Scientist: The target is the mobilisation protein MobC from Mucilaginibacter, or possibly one domain of it: MENIATRFLWRNSMAKGRPQLESGKRTKKIDVRFTEDEYSLISSLEKTLGISKTELLRKRVLNNAGATVINAKDLIISLDNIFSEMGRVGNNINQLAKHANTLRLQGALSPLIAEQFDTHFQKYLQLQQQLEISLRKVIRLVGKS

The starting design is an 83-residue minibinder: NSKKIILFYLRKAAKFQKKIFKNLLKAAPDDDDDDIFGRLFRRFFRSFMEFLRRILIELGDEDEFKAFEEDFEEFFEFVRRRR

The predicted pose of the binder on its target:
């Protein structure tokens, strides 16, 4: 059987008070019960990490869920940023293609144009990969549950 | 609703990608299968169609992938293998 402590690793706590989150107040409650051994483990982690039991449980559940519980607003902002960058890189590709066609028709096309395409093409593929990762997060964590 | 969100962004990507394909094909000479623009088009097209396939398979929507294939039908004739 696996040790429950090995499943619930957390980062350093935020030790000082913070303003309440602008996008959401915590108004919902879940009651849970623990065995004596489970409670002792949670209390030990609380002391070691320097965060409250409720913060420990919140971070472990939400962080270990990975992308399972993600604010959809943050995902949409990320997607919009990726598309903004793809638009800029794509416009550079389009402008370069138009210039290269003009130079080709004039007999002035240089092999150096391939390097410029490679630079923009690699960046565009990186952005497409970021887009895929973000879309998969939406599929797996928001729409399937 | 995640399906609607996914399809919105995929359709946005497809519209943008078509513009890139058209410009690459416009720059490619008709009589040179090894032209840099033709090679770039085939790399972009293959990469983008696989991207759509991976997303739509995970979404469980094979009908929508077929719809995207139909939407890109005009470009398939330019996907040629060397010799």
């Amino acid at each position: 059987m696996e040790n429950i402590a090995t499943r619930f690793l957390w980062r350093n706590s935020m030790a000082k008070g913070r303003p309440q989150l602008e996008s959401g107040k915590r108004t919902k409650k879940i009651d849970v019960r623990f065995t004596e051994d489970e409670y002792s483990l949670i209390s030990s982690l609380e002391k070691t990490l320097g965060i409250s039991k409720t913060e420990l449980l919140r971070k472990r559940v939400l962080n270990n869920a990975g992308a399972t519980v993600i604010n959809a607003k943050d995902l949409i902002i990320s997607l919009d940023n990726i598309f903004s960058e793809m638009g800029r890189v794509g416009n550079n590709i389009n402008q370069l293609a138009k210039h290269a066609n003009t130079l080709r028709l004039q007999g002035a096309l240089s092999p150096l144009i391939a390097e410029q395409f490679d630079t923009h093409f690699q960046k565009y593929l990186q952005l497409q990969q970021q887009l895929e990762i973000s879309l998969r997060k939406v599929i797996r964590l928001v729409g399937k549950s | 609703n995640s399906k609607k969100i996914i399809l919105f962004y995929l359709r946005k990507a497809a519209k943008f990608q078509k513009k890139i394909f058209k410009n690459l094909l416009k720059a490619a000479p008709d009589d040179d299968d090894d032209d840099i623009f033709g090679r770039l088009f085939r790399r972009f097209f293959r990469s983008f169609m696989e991207f759509l396939r991976r997303i739509l398979i995970e979404l469980g929507d094979e009908d929508e992938f077929k719809a995207f294939e139909e939407d890109f039908e005009e470009f398939f004739e330019f996907v040629r293998r060397r010799r």

Where do they meet?

Colleague: Two binder helices lie along a largely helical target surface, with nonpolar residues such as Phe83, Phe117 and Ile139 among polar ones like Asp80 and Glu132. All structures and binding outcomes here are in silico predictions, not measurements.

Scientist: The binder's second-helix Ile55 rests against the target's Glu132 and Leu135. I'm worried asparagine in place of Ile55 might wreck binding. Should I be?

Colleague: Yes, binding is predicted to worsen sharply. The mutant has no reliable pose, so its contacts are unknown. A polar amide probably suits Leu135 poorly.

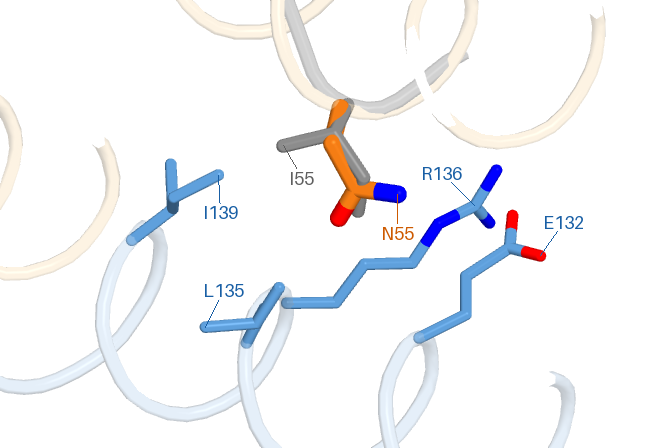
Asparagine in place of Ile55, overlaid on the earlier pose near Glu132, Leu135, Arg136 and Ile139, with old side chain gray, new orange and target residues blue. Here and below, any dashes link polar atoms that lie close in one sampled model; the text goes by what most predictions agree on, which may be fewer bonds.

Scientist: Binder Ile20, in helix one, touches target Tyr124, and Leu59, in helix two, touches Ile139. With valine in place of Ile20 and glutamine in place of Leu59, would the grip loosen?

Colleague: Yes, the predicted grip loosens greatly. Val20 leaves Tyr124 and only grazes the target's Gly90, Ile93 and Asn94, while Gln59 keeps Ile139. Either shortened reach or added polarity could be responsible.

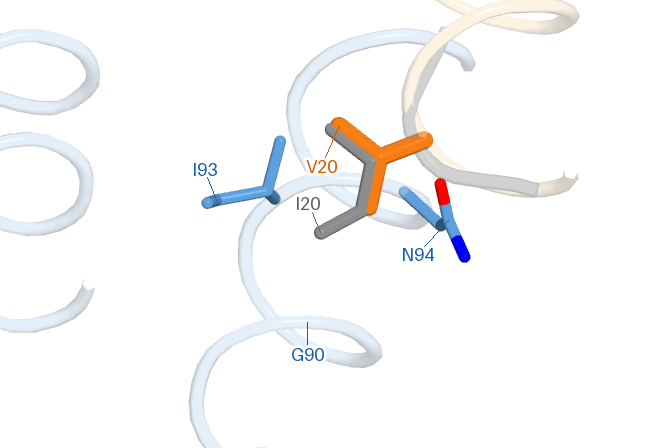
Valine in place of Ile20 near Gly90, Ile93 and Asn94, with the old binder overlaid on the new pose.

Scientist: The binder's first-helix Leu24 brushes target Phe117. Does isoleucine in place of both Leu24 and Leu59, the Ile139 contact, outperform the current lead?

Colleague: No, they are predicted to perform alike, so the starting design stays. Ile24 meets target Ile93 and Ile59 retains Ile139, plausibly because size and greasiness are preserved.

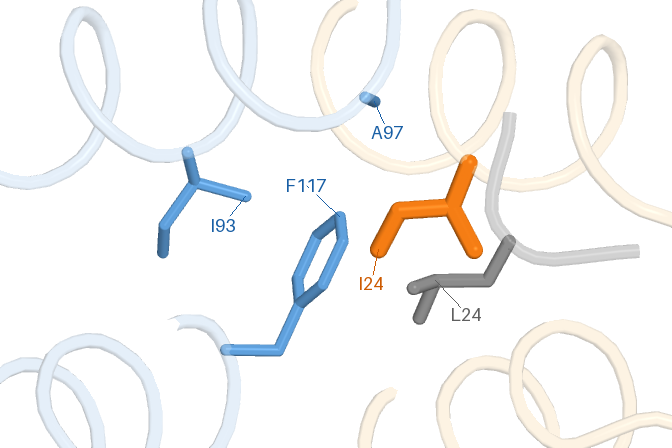
Isoleucine in place of Leu24, with Ile93, Ala97 and Phe117.

Scientist: Binder Tyr9, in helix one, lies against target Leu79 and Phe83 and hydrogen-bonds to Asp80. Tell me if methionine in place of Tyr9 compromises binding.

Colleague: Yes, predicted binding is badly compromised. Met9 keeps only Phe83, which binder Lys12 and Ala13 no longer touch. Losing the ring and hydroxyl probably unsettles this patch.

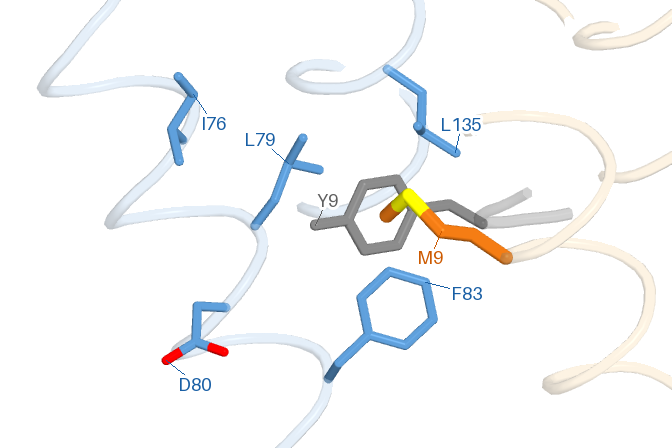
Methionine in place of Tyr9, with Ile76, Leu79, Asp80, Phe83 and Leu135.

Scientist: The binder's first-helix Ala27 makes a backbone hydrogen bond with target Arg104, and Ile55 meets Glu132 and Leu135. Should I worry about lysine in place of Ala27 with phenylalanine in place of Ile55?

Colleague: No, they seem to leave modelled binding alone, and neither is kept. Lys27 retains the bond and adds target Ala97 and Asn101; Phe55 adds Arg136 and Ile139. Losses elsewhere may offset these gains.

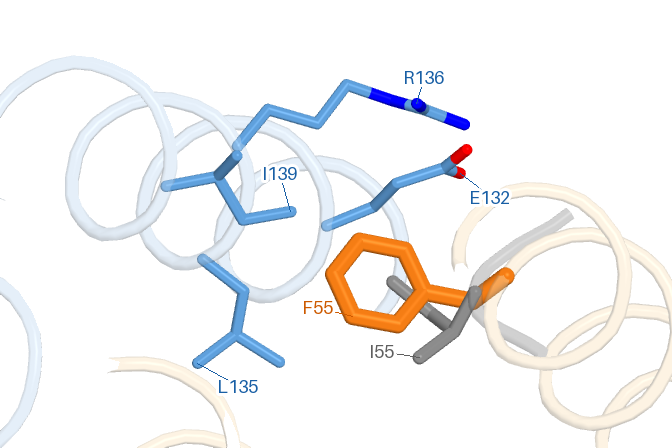
Phenylalanine in place of Ile55, with Glu132, Leu135, Arg136 and Ile139.

Scientist: In binder helix one, Leu10 skims target Leu135, and Lys26 skims Asn101 and Arg104. Would arginine in place of Leu10 with leucine in place of Lys26 lose grip?

Colleague: Yes, the computed grip is far looser. Neither new residue holds a lasting target contact. Such faint original contacts hardly explain the drop, though a charge near Leu135 may be unwelcome.

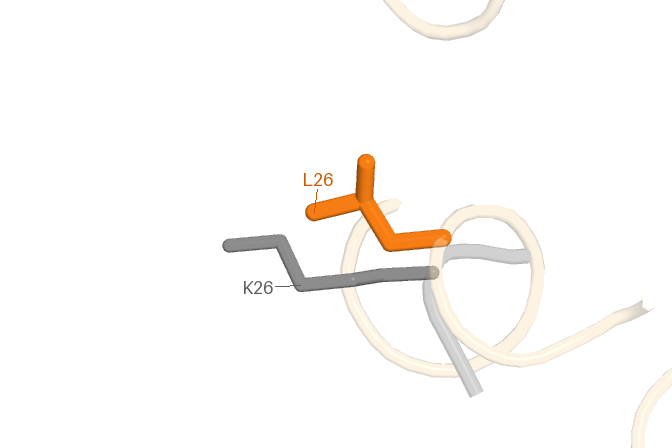
Leucine in place of Lys26, with no target residue close enough to draw.

Scientist: The binder's first-helix Ile6 touches target Leu135, Val138 and Ile139; second-helix Phe44 touches Ile93, Phe121 and Tyr124. Does valine in place of Ile6 with leucine in place of Phe44 outperform the current lead?

Colleague: Yes, it is predicted to outperform, and becomes the current lead. Val6 gives up Leu135 and Leu44 gives up Ile93, but binder Ser2 and Ile5 gain target Val138, and Ser2 hydrogen-bonds to Gly143's backbone. Smaller side chains may let the helices settle better, though neither mutation can be credited alone.

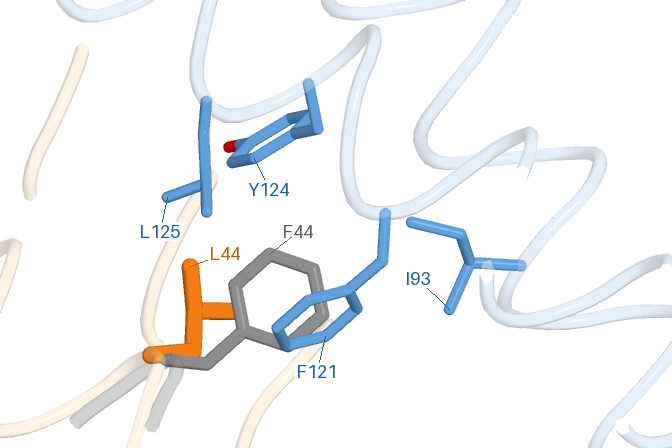
Leucine in place of Phe44, with Ile93, Phe121, Tyr124 and Leu125.

Scientist: Binder Leu59 still touches target Ile139. Tell me if glutamate in place of Leu59 compromises binding.

Colleague: Yes, predicted binding suffers. Glu59 still reaches Ile139, but binder Glu58 stops nestling against Arg136 and Ile139. A carboxylate is probably a poor partner for isoleucine.

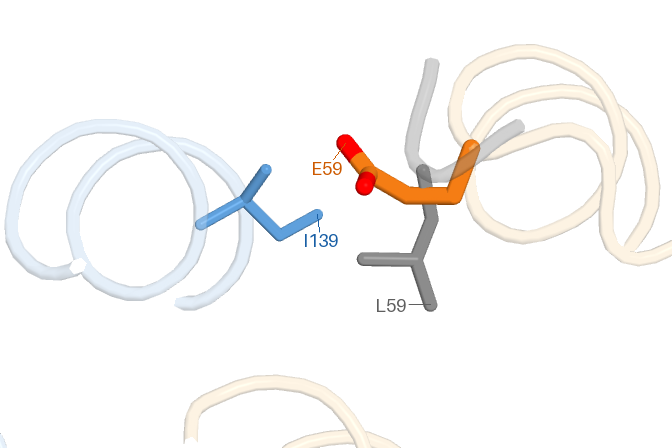
Glutamate in place of Leu59, beside Ile139.

Scientist: In binder helix two, Phe37 contacts target Ala97, Ala100 and Phe117, while Arg54 salt-bridges Glu132 but sits near the like-charged Arg136. Might tyrosine in place of Phe37 with glutamate in place of Arg54 wreck binding?

Colleague: Binding is predicted to worsen. Tyr37 keeps only Ala100, and Glu54 pairs with Arg136 instead of Glu132. The thinner packing or the switched salt bridge could be the cause.

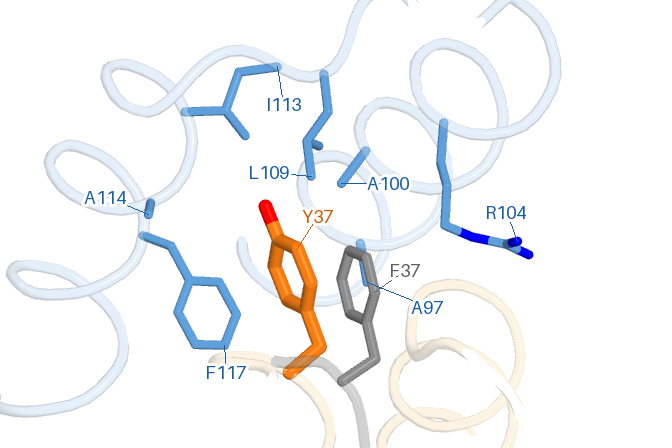
Tyrosine in place of Phe37, with target residues including Ala97, Ala100 and Phe117.

Scientist: Binder Ala27 has that backbone bond with target Arg104. Would serine in place of Ala27 loosen the grip?

Colleague: No, the expected grip stays about the same, so alanine remains. Ser27 adds target Asn101 and keeps the bond, which needs no particular side chain.

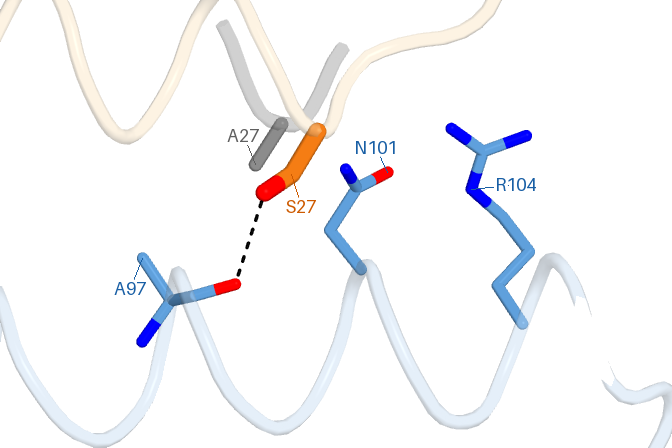
Serine in place of Ala27, with Ala97, Asn101 and Arg104.

Scientist: The binder's first-helix Ser2 touches target Val138 and Val142 and hydrogen-bonds to Gly143's backbone. Does alanine in place of Ser2 outperform the current lead?

Colleague: No, their predicted binding is similar, and serine stays. Ala2 keeps both valines without that hydrogen bond, suggesting the hydroxyl contributes little.

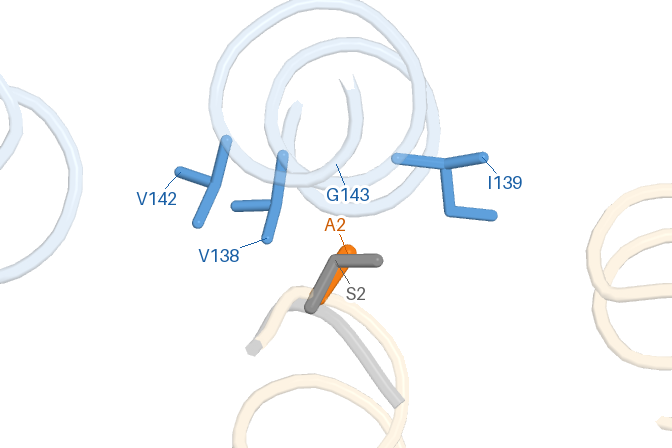
Alanine in place of Ser2 near Val138, Ile139, Val142 and Gly143, with the old binder overlaid on the new pose.

Scientist: Binder Tyr9 still engages target Leu79, Phe83 and Asp80. Tell me if leucine in place of Tyr9 compromises binding.

Colleague: Yes, modelled binding weakens. Leu9 keeps Leu79 and Phe83 and adds Leu135, but cannot hydrogen-bond to Asp80. Nonpolar packing alone seems insufficient.

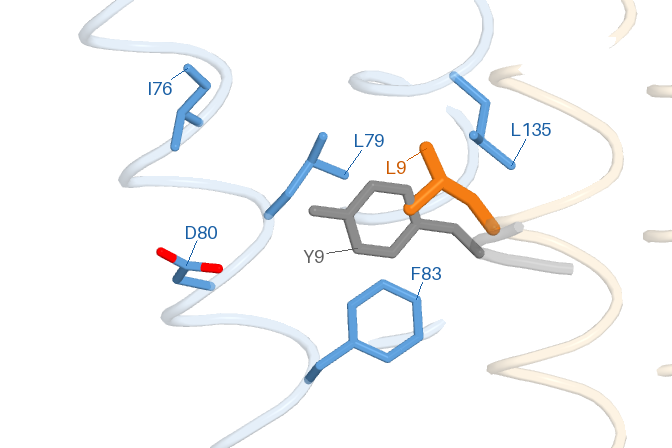
Leucine in place of Tyr9, with Ile76, Leu79, Asp80, Phe83 and Leu135.

Scientist: Asp35, in a binder loop, salt-bridges target Arg104. Should I worry about alanine in place of Asp35?

Colleague: No, predicted binding is about unchanged, and the mutation is not kept. Ala35 has no persistent target contact. The bridge may be worth little because water competes for exposed charges.

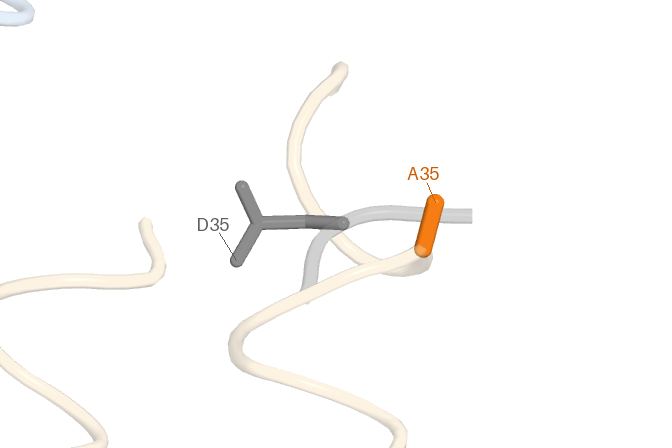
Alanine in place of Asp35, with the old binder overlaid on the new pose and no target residue close enough to draw.

Scientist: Binder Ile20 meets target Tyr124, and Phe37 meets Ala97, Ala100 and Phe117. Would phenylalanine in place of Ile20 with tyrosine in place of Phe37 lose grip?

Colleague: Yes, a much looser grip is predicted. Both keep their partners, and Phe20 adds Gly90 and Ile93, yet hydrogen bonds from binder Asn23 to target Asn94 and from Ala27 to Arg104 disappear. Extra bulk may push the helix away. Both Tyr37 mutants fare worse, but neither isolates it.

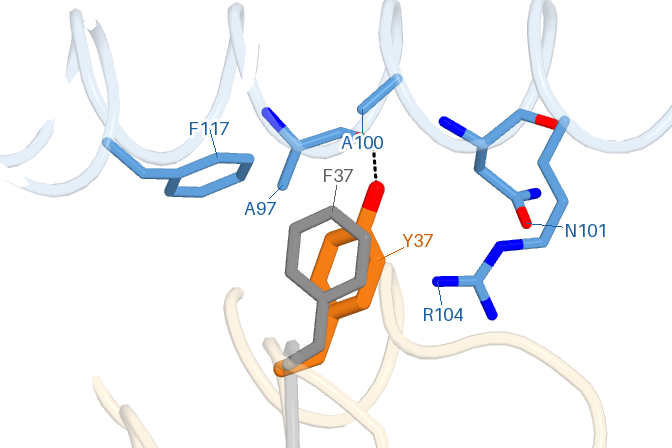
Tyrosine in place of Phe37, with Ala97, Ala100, Asn101, Arg104 and Phe117.

Scientist: Does asparagine in place of Tyr9, the binder's link to target Leu79, Asp80 and Phe83, outperform the current lead?

Colleague: No, it is predicted to underperform. Asn9 touches Phe83 and Leu135 but misses Leu79 and Asp80. Though polar, it is probably too short to replace tyrosine.

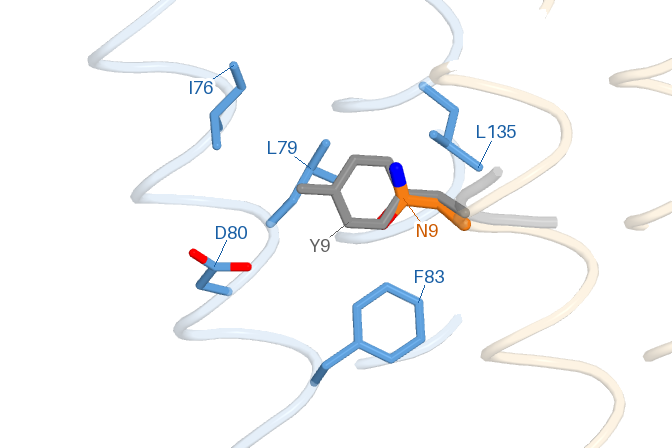
Asparagine in place of Tyr9, with Ile76, Leu79, Asp80, Phe83 and Leu135.

Scientist: The binder's first-helix Phe16 lies against target Met86, Gly87 and Tyr124. Tell me if isoleucine in place of Phe16 compromises binding.

Colleague: It doesn't; it strengthens predicted binding, and this mutant becomes the current lead. Ile16 keeps Tyr124 and trades Met86 and Gly87 for Phe83. A compact branched side chain may fit better between those two rings.

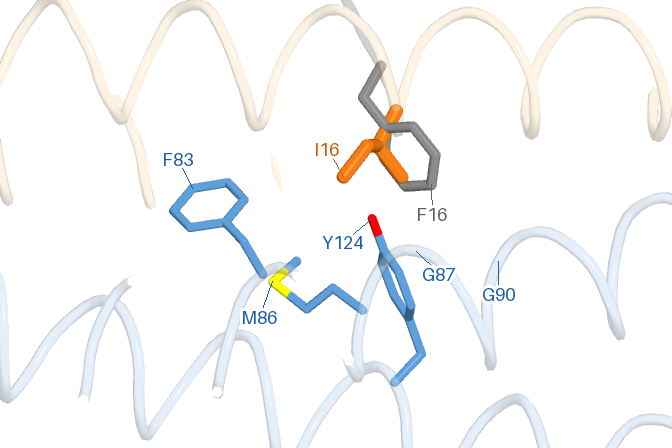
Isoleucine in place of Phe16, with Phe83, Met86, Gly87, Gly90 and Tyr124.

Scientist: Binder Tyr9 now touches target Leu135 besides Leu79, Asp80 and Phe83, and Ala27 touches Asn101 and bonds to Arg104. Should I worry about alanine in place of Tyr9 with asparagine in place of Ala27?

Colleague: Yes, binding is expected to worsen. Ala9 keeps only Phe83 and Leu135; Asn27 contacts Ala97, Lys98 and Asn101 but loses the Arg104 bond. Earlier mutants make tyrosine's loss the likelier cause, though both could contribute.

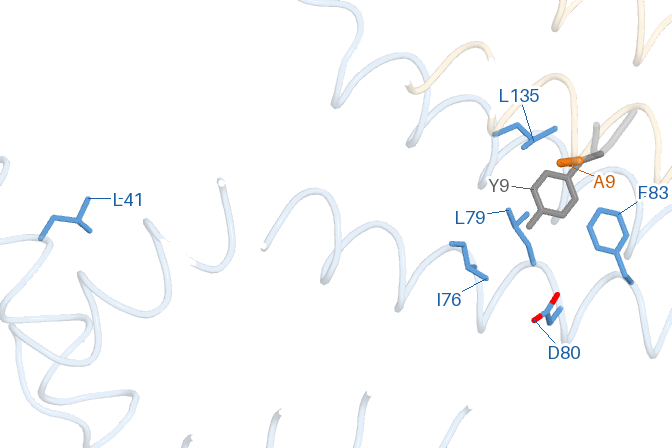
Alanine in place of Tyr9, with target residues including Leu79, Asp80, Phe83 and Leu135.

Scientist: Which design comes out best?

Colleague: The one with valine in place of Ile6, isoleucine in place of Phe16 and leucine in place of Phe44. It has a confidently modelled interface and better predicted binding than the start: NSKKIVLFYLRKAAKIQKKIFKNLLKAAPDDDDDDIFGRLFRRLFRSFMEFLRRILIELGDEDEFKAFEEDFEEFFEFVRRRR

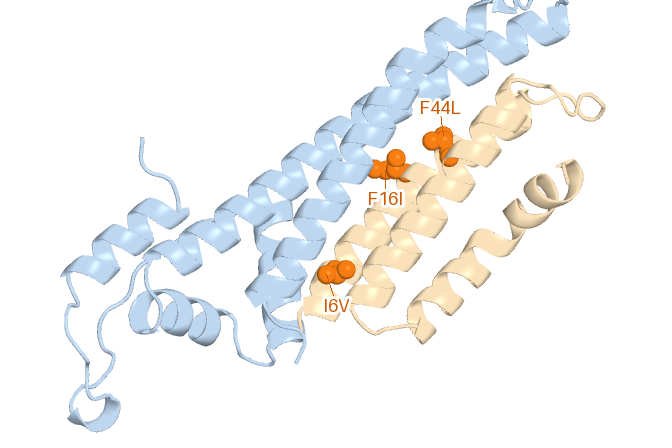
The final complex, target pale blue and binder pale orange, with side chains that differ from the start as orange spheres.

Scientist: So what does this target want from a binder?

Colleague: The predictions favor tyrosine at binder position 9, its ring against target Leu79 and Phe83 and its hydroxyl reaching Asp80. They favor compact nonpolar side chains at 16, between Phe83 and Tyr124, and, as a pair, at 6 and 44, facing Ile139 and Phe121. Positions 55 and 59 suit nonpolar residues near the target's Glu132 to Ile139 stretch. Leu10, Ile20 and Phe37 look worth keeping, though they change only in double mutants. Positions 2, 27 and 35 tolerate some variation. The predictions argue against replacing Tyr9, putting asparagine at 55 or glutamate at 59, and assuming that more contacts mean tighter binding.